Substitutions in a minibinder against an archaeal AAA domain-containing protein

The target, an AAA domain-containing protein from Archaea (possibly one domain of it): MFKRKIYDRMVSWKEEEKRSVLIIEGAGGVGKTSTVEEFGKNEYGSYIRIDLSKKSRSMEGMLLDCQSDPMGFVVRLQAMTGRKLIPYDGLVILDSIQEIQCARQAMHSIRSECHLDCIGVFSKTSRGMTLEKTQTCQGETVLEMLPMDFEEFLWARRDSPYALASKRKSWCIKGC

The starting binder, a 64-residue minibinder: NNEEDDYYYEWNEKILSKILDMYEESGDEEFTLQLIKFFFADYDEESFKKLYEKVMKKRKEKKQ

Modelled complex:
Amino acid sequence: MFKRKIYDRMVSWKEEEKRSVLIIEGAGGVGKTSTVEEFGKNEYGSYIRIDLSKKSRSMEGMLLDCQSDPMGFVVRLQAMTGRKLIPYDGLVILDSIQEIQCARQAMHSIRSECHLDCIGVFSKTSRGMTLEKTQTCQGETVLEMLPMDFEEFLWARRDSPYALASKRKSWCIKGC
Amino acid sequence: NNEEDDYYYEWNEKILSKILDMYEESGDEEFTLQLIKFFFADYDEESFKKLYEKVMKKRKEKKQ
């Protein structure tokens, strides 16, 4: 099993009672999707992940309608995936939210009306939308996921006890 | 708080009410029955009829 430092920040986010939407942003290939899906698997009674990069016309229509009918979206999502969500213990993951403009707003509607948590995964692109966190982001938490650092690399290899080796390397590398 | 407790107890009512909305919009009986089967397969007939009657009463009250 592989662990990333951002995972503990996601746990802290879930423990807050504020009901924010969580957005994980970062470059492609840094492990965002796998980390978020592992989080959903470990920390929730149920989760559904939808990959928006596959751009289904029906999914685009569902997301457009979600602002006025978030419960309808949740019903359709459960039926099409064959997975049920548990109120107050369910997670909706929208992966690649940069691909569909209304996806971010849909997450807010689901969170506010359906008592489900939402995580969006945003991949930075050379031409893509900048994830603006001040204008439409009230009720959002944005965490940036960076490429694996040395300590995380050690955890992935399982070469050393996490606390001992990580503390020494972090102090030498970061100058902390 | 009371709103979270009410929502929890009403989750299945909201699911069924939404399924009925979708039926009214589409007229698709076969799809509607598939949704009901998916969400409520574990209900016995008496429990489902009770839920259905409660939902229909609330829907009638909302319309007038």
């Amino acid at each position: 099993m592989f662990k990333r430092k951002i995972y503990d920040r996601m746990v802290s986010w879930k423990e807050e009672e504020k009901r924010s939407v969580l957005i994980i942003e970062g470059a492609g290939g840094v492990g965002k999707t796998s980390t978020v899906e592992e989080f959903g698997k470990n920390e929730y009674g149920s989760y559904i992940r939808i990959d928006l990069s596959k751009k289904s016309r029906s999914m685009e229509g569902m997301l457009l309608d979600c602002q006025s009918d978030p419960m309808g979206f949740v019903v359709r999502l459960q039926a099409m995936t064959g997975r049920k969500l548990i109120p107050y213990d369910g997670l909706v993951i929208l992966d690649s939210i940069q691909e569909i403009q209304c996806a971010r707003q849909a997450m807010h509607s689901i969170r506010s009306e359906c008592h489900l948590d939402c995580i969006g995964v945003f991949s930075k692109t050379s031409r893509g939308m900048t994830l603006e966190k001040t204008q439409t982001c009230q009720g959002e938490t944005v965490l940036e996921m960076l490429p694996m650092d040395f300590e995380e690399f050690l955890w992935a290899r399982r070469d050393s006890p996490y606390a001992l080796a990580s503390k020494r390397k972090s102090w030498c590398i970061k100058g902390c | 708080n009371n709103e979270e407790d009410d929502y929890y107890y009403e989750w299945n009512e909201k699911i069924l009410s939404k399924i009925l909305d979708m039926y009214e919009e589409s007229g698709d009986e076969e799809f509607t029955l598939q949704l009901i089967k998916f969400f409520f397969a574990d209900y016995d007939e008496e429990s489902f009829k009770k839920l259905y009657e409660k939902v229909m009463k609330k829907r009638k009250e909302k319309k007038q």

The site on the target includes a helical stretch carrying M71, G72, V74, V75, R76, Q78 and A79, with D69 just before it. A loop from G82 to Y88 follows, and E113 to L116 form a neighboring patch. The binder meets this surface with its first two helices. Every structure and outcome here is a prediction model's view of the interface, and none is a lab measurement.

Each mutant is made from the working design, meaning the best so far, and compared with it. Substituted residues always belong to the binder, and the residues they touch belong to the target.

The first mutant combines Y7F, L35A and F39H. Y7, on helix 1, lies against Y88, C114 and H115 and hydrogen bonds to the C114 backbone. On helix 2, L35 only grazes A79, while F39 rests on V75 and Q78 and makes a backbone hydrogen bond to K84. The set is predicted to be severely damaging, and the model cannot place the binder with confidence. A polar histidine may be a poor partner for V75, but the lost tyrosine hydroxyl and the shortened leucine could also contribute.

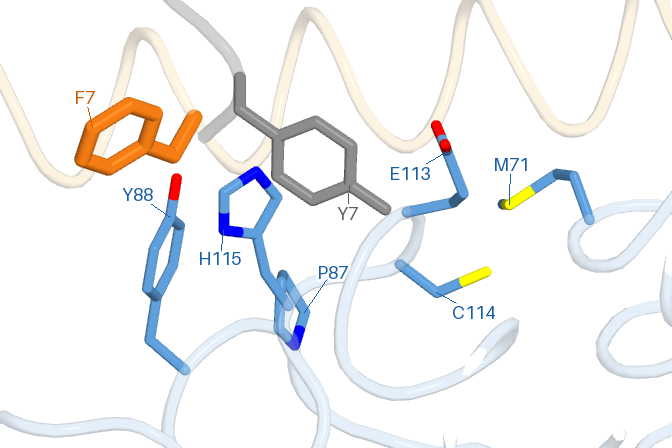
Y7F near target Y88, C114 and H115, with the mutant laid onto the earlier design's pose, the old side chain gray, the new one orange and target residues blue. Here and below, any dashes link polar atoms that lie close in one sampled model; the discussion ignores those that don't recur across predictions.

Next come E4F, Y7E and M22F, all on helix 1. E4 and Y7 both touch Y88, with Y7 also reaching C114 and H115, and M22 leans on R76. These are predicted to be tolerated, with no real gain, so the starting design stays. Neither new phenylalanine finds a steady partner, E7 keeps only Y88, and binder Y8 picks up I86. The original contacts at these positions therefore seem dispensable.

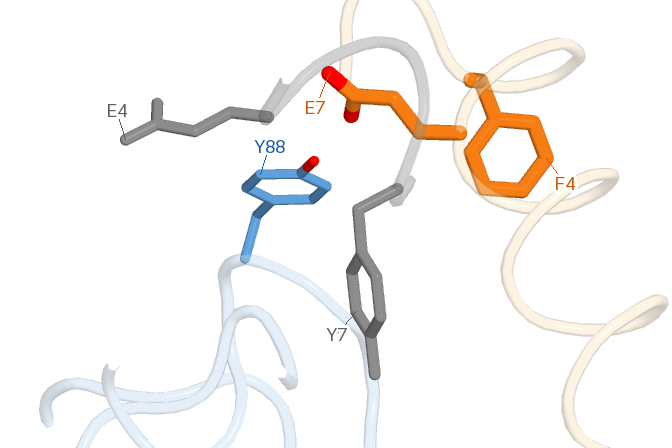
Y7E and E4F beside target Y88, with the old binder laid onto the new pose.

E4D, M22I and F39Y alter the residues touching Y88, R76 and the V75/Q78 pair, respectively. This mutant is far inferior by the score and has no reliable placement. Since positions 4 and 22 have just accepted other replacements, suspicion falls on F39Y, whose added hydroxyl may not fit beside the target helix.

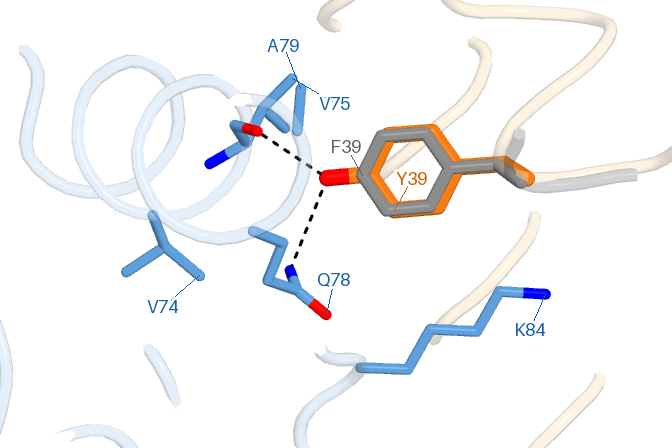
F39Y with target V74, V75, Q78, A79 and K84.

K14R is paired with K62A. K14, on helix 1, lies against M71, and K62, on helix 3, has no lasting contact with the target. The pair is predicted to be advantageous and joins the working design. R14 keeps M71 and adds a hydrogen bond to the backbone of E113, while A62 stays out of the interface. Arginine's longer reach and extra hydrogen bond donors offer a likely explanation, though it is not tested alone. In this model, binder I15 touches V75 in place of M71, and Y7 touches only Y88.

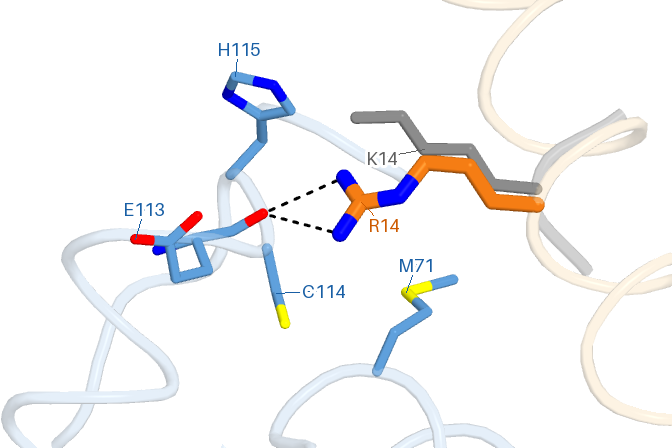
K14R with target M71, E113, C114 and H115.

Another mutant carries K18M and F38W. K18, on helix 1, runs across M71, G72 and V75 and forms a salt bridge with D69. F38, on helix 2, covers Q78, A79 and G82 to K84, with a backbone hydrogen bond to K84. Together the changes are predicted to be highly damaging. M18 keeps the nonpolar contacts but loses D69, and W38 loses A79 while keeping the rest. The missing salt bridge is a plausible cause, although the larger ring may also sit less well.

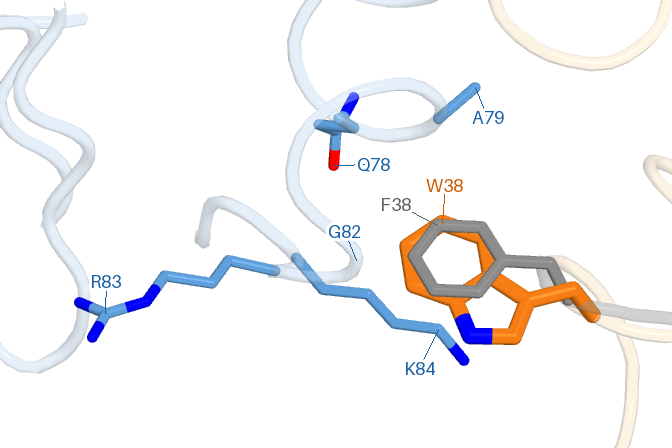
F38W with target Q78, A79, G82, R83 and K84.

Y7E, I15Y and M22Q change the helix 1 residues that touch Y88, V75 and R76, in that order. By the score the result is greatly inferior, and the binder's position becomes uncertain. Y7E has already appeared in a tolerated mutant, so a likelier culprit is the bulky tyrosine at 15, which may crowd the target helix. M22Q cannot be excluded.

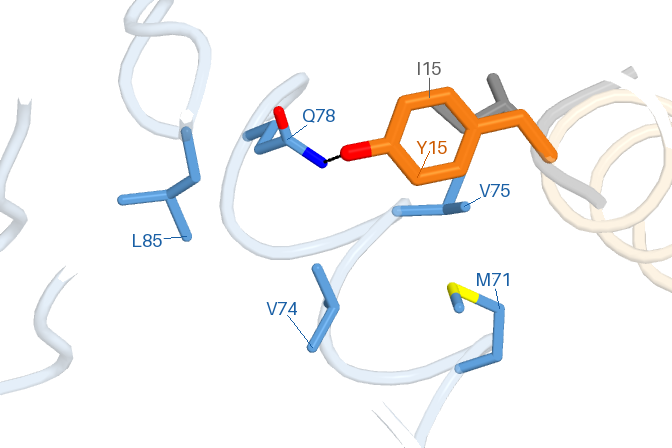
I15Y with target M71, V74, V75, Q78 and L85.

Y7H and M22V again replace the partners of Y88 and R76. The pair is predicted to be tolerated, about level with the working design, and is not kept. H7 still meets Y88, while the shorter V22 only brushes R76, suggesting that this contact contributes little.

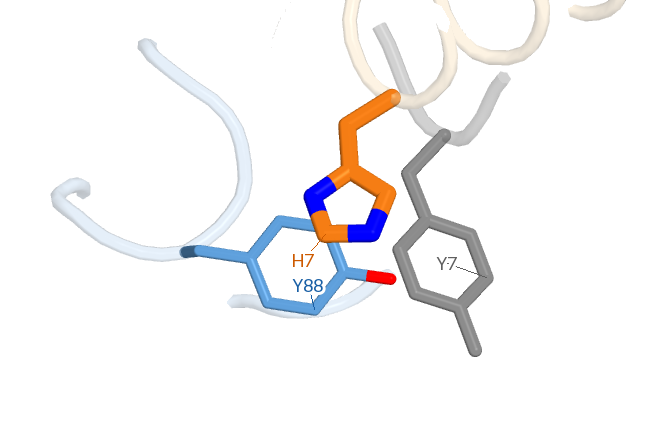
Y7H beside target Y88.

Y7E now comes with E53D. Y7 rests on Y88, and E53, on helix 3, has no steady target partner. This mutant is superior by the score and becomes the working design. E7 still touches Y88, and D53 remains outside the interface. The contacts do not explain the gain, and neither substitution can be credited separately.

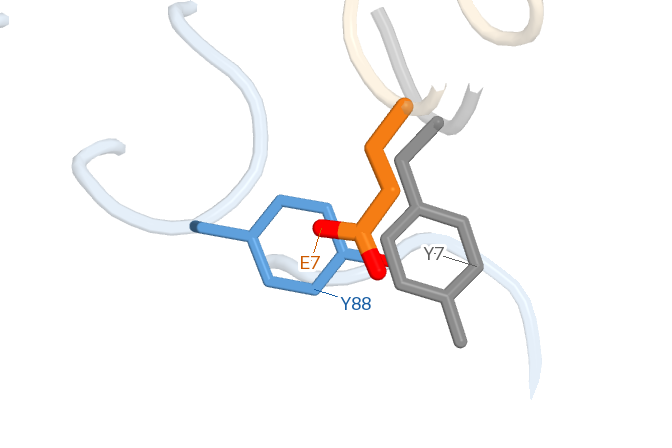
Y7E beside target Y88.

The next set is E7Q, I19Y and F39L. E7 touches Y88, I19 on helix 1 grazes V75, and F39 sits on V75 and Q78 with its backbone bonded to K84. The predicted effect is severely damaging, leaving no dependable model of the complex. Leucine is hydrophobic but lacks a flat ring, so shape may matter at 39. A tyrosine at 19 could also crowd the same area.

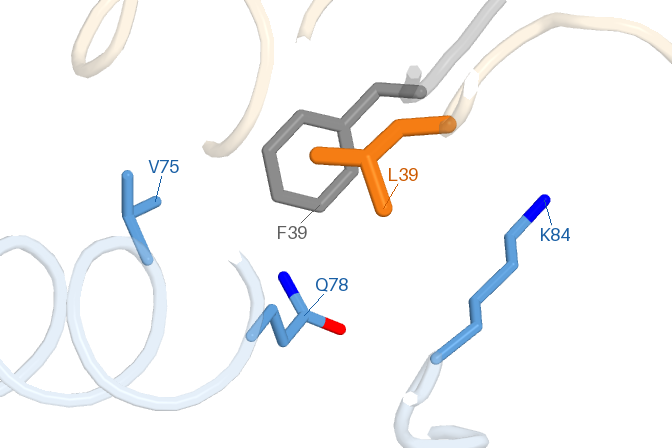
F39L with target V75, Q78 and K84.

E7Y, R14W and K18T replace the Y88 contact, the arginine that touches M71 and bonds to E113, and the lysine paired with D69. The mutant comes out far inferior by the score. Y7 keeps Y88, and W14 touches M71, E113 and C114 but makes no hydrogen bond. T18 reaches only M71 and V75, and binder F39 loses its backbone bond to K84. Extra aromatic surface apparently cannot make up for the lost polar interactions.

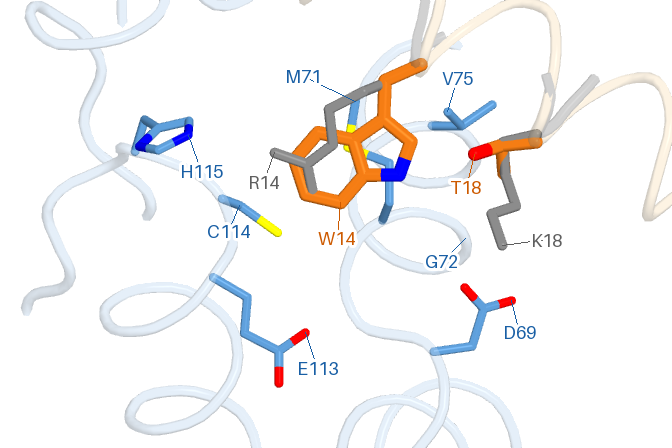
K18T and R14W with target D69, M71, G72, V75 and E113 to H115.

A41P lies in the loop after helix 2 and S47Q on helix 3, and neither original residue holds a target contact. They are predicted to be tolerated, with no clear change, so the working design stands. P41 just reaches K84, and Q47 finds no partner. Binder K18 no longer packs against D69, though the salt bridge survives, and F38 loses A79. Those packing contacts may be minor.

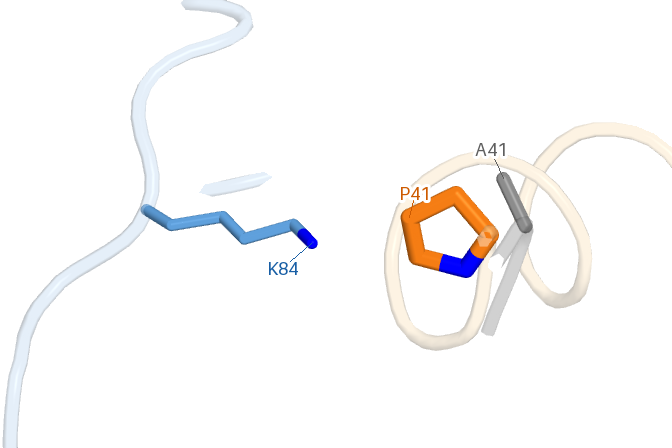
A41P beside target K84.

E4F, F31G and K49E make one change in each helix, at positions with no steady target contact in the working design. This combination is predicted to be advantageous, and all three are carried forward. The new residues make no steady contacts either, so the interface offers no explanation. An effect on the binder's own fold or charge is possible, but glycine usually destabilizes helices, so I would not draw a general rule from this.

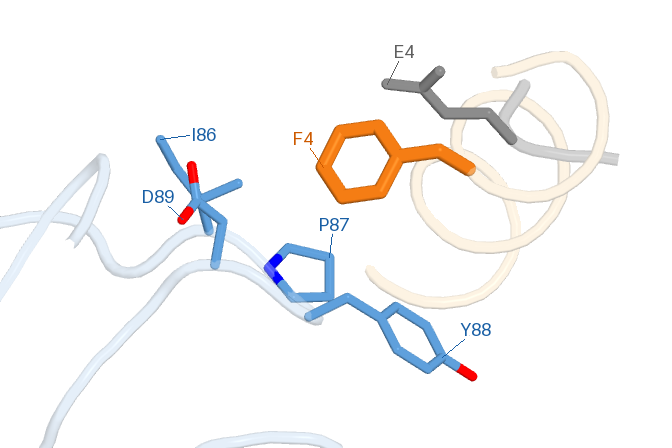
E4F with target I86, P87, Y88 and D89.

R14S, I15Y and K18R all fall in the middle of helix 1. R14 holds M71 and the E113 backbone, I15 touches V75, and K18 spans D69, M71, G72 and V75. The trio is predicted to be strongly damaging. S14 loses contact altogether, and Y15 moves to M71 and hydrogen bonds to Q78. R18 keeps the salt bridge but leaves V75 and brings its charge near the target's positive R76. Binder W11, previously against M71, V74, P87, C114 and L116, gives up V74 and L116 and gains H115, while M22 gains V75. The helix seems to have shifted, drawing the tryptophan away from nonpolar partners.

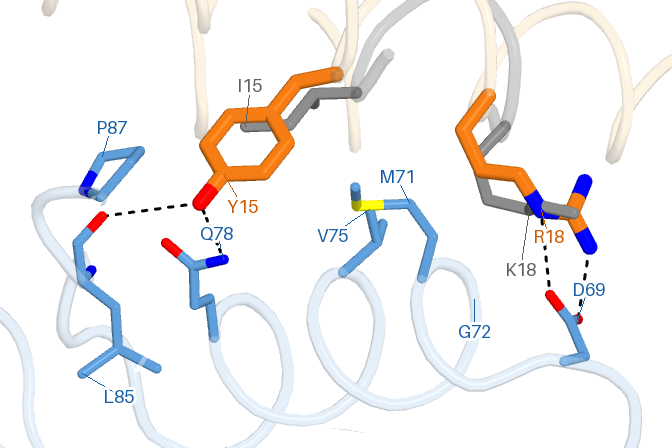
K18R and I15Y with target D69, M71, G72, V75, Q78, L85 and P87.

With E7W, R14Q and I15V, the residues replaced are those touching Y88, M71 and E113, and V75, respectively. This one is inferior by the score. W7 keeps Y88, V15 keeps V75 and Q14 keeps M71, but the hydrogen bond to E113 disappears. That fits a useful role for arginine at 14, although the other two changes may share the cost.

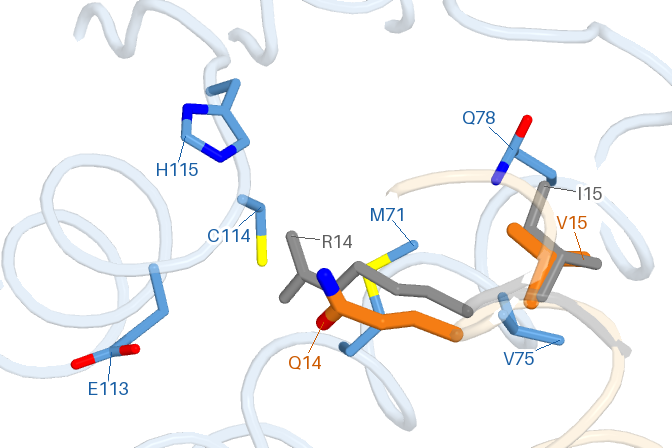
R14Q and I15V with target M71, V75, Q78 and E113 to H115.

I15W and K18Y put large rings where isoleucine meets V75 and where lysine crosses M71, G72 and V75 and pairs with D69. The prediction is heavily damaging, with no trustworthy placement. Two rings a helical turn apart probably crowd the target helix, and tyrosine cannot supply the positive charge for D69.

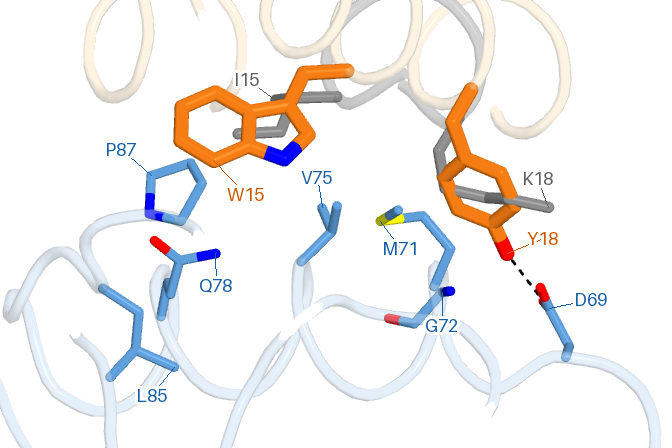
K18Y and I15W with target D69, M71, G72, V75, Q78, L85 and P87.

I19K and F39M change a residue that skims V75 and the ring that rests on V75 and Q78. The mutant is far inferior by the score, and the model settles on no convincing complex. Flexible methionine may be a poor stand-in for a rigid ring, and lysine puts a charge near nonpolar V75. Every mutant that changes F39 loses its placement, though each also carries other substitutions.

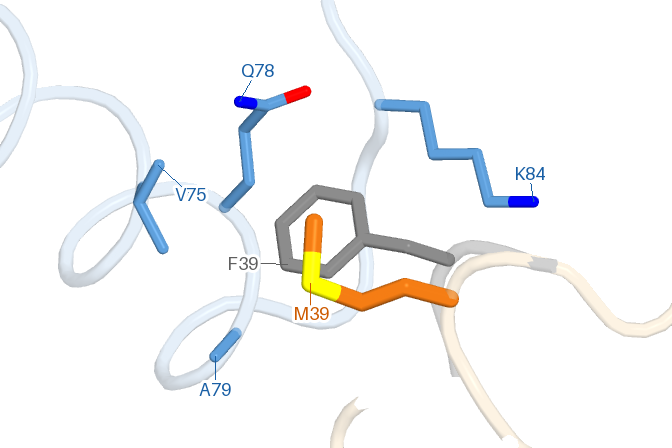
F39M with target V75, Q78, A79 and K84, with the mutant laid onto the earlier design's pose.

The best design overall carries E4F, Y7E, K14R, F31G, K49E, E53D and K62A. It is far superior to the start by the score, and its interface is predicted with confidence.

Its sequence: NNEFDDEYYEWNERILSKILDMYEESGDEEGTLQLIKFFFADYDEESFEKLYDKVMKKRKEAKQ

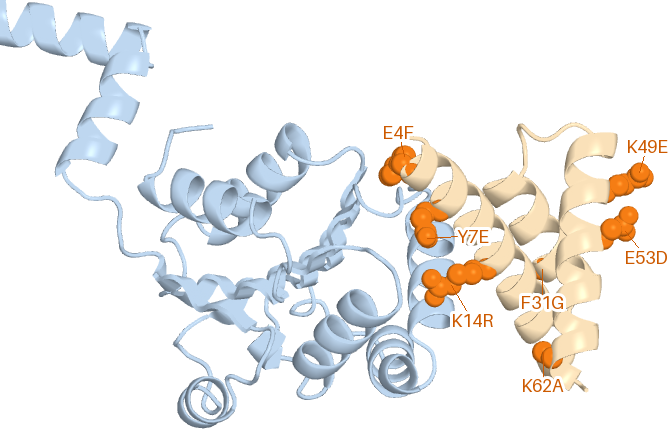
The final complex, with the target pale blue, the binder pale orange and side chains that differ from the start as orange spheres.

For this target, the predictions favor a nonpolar center with a few well-placed polar interactions. On binder helix 1, W11 sits against M71, V74, P87, C114 and L116, and Y8 against P87, though neither is tested by substitution. Position 14 favors arginine, which reaches the E113 backbone, and position 15 a medium-sized hydrophobic residue like isoleucine against V75. Position 18 favors lysine, which both covers the target helix and pairs with D69. On helix 2, the predictions favor phenylalanine at 38 and 39, covering V75, Q78, A79 and G82 while the backbone bonds to K84. Positions 4, 7 and 22 look more permissive, with glutamate at 7 in the best design.

The predictions argue against large rings at 15, replacing F39 or K18, and giving up the hydrogen bond from R14. Since all substitutions are made in groups, these preferences are inferred from patterns across mutants.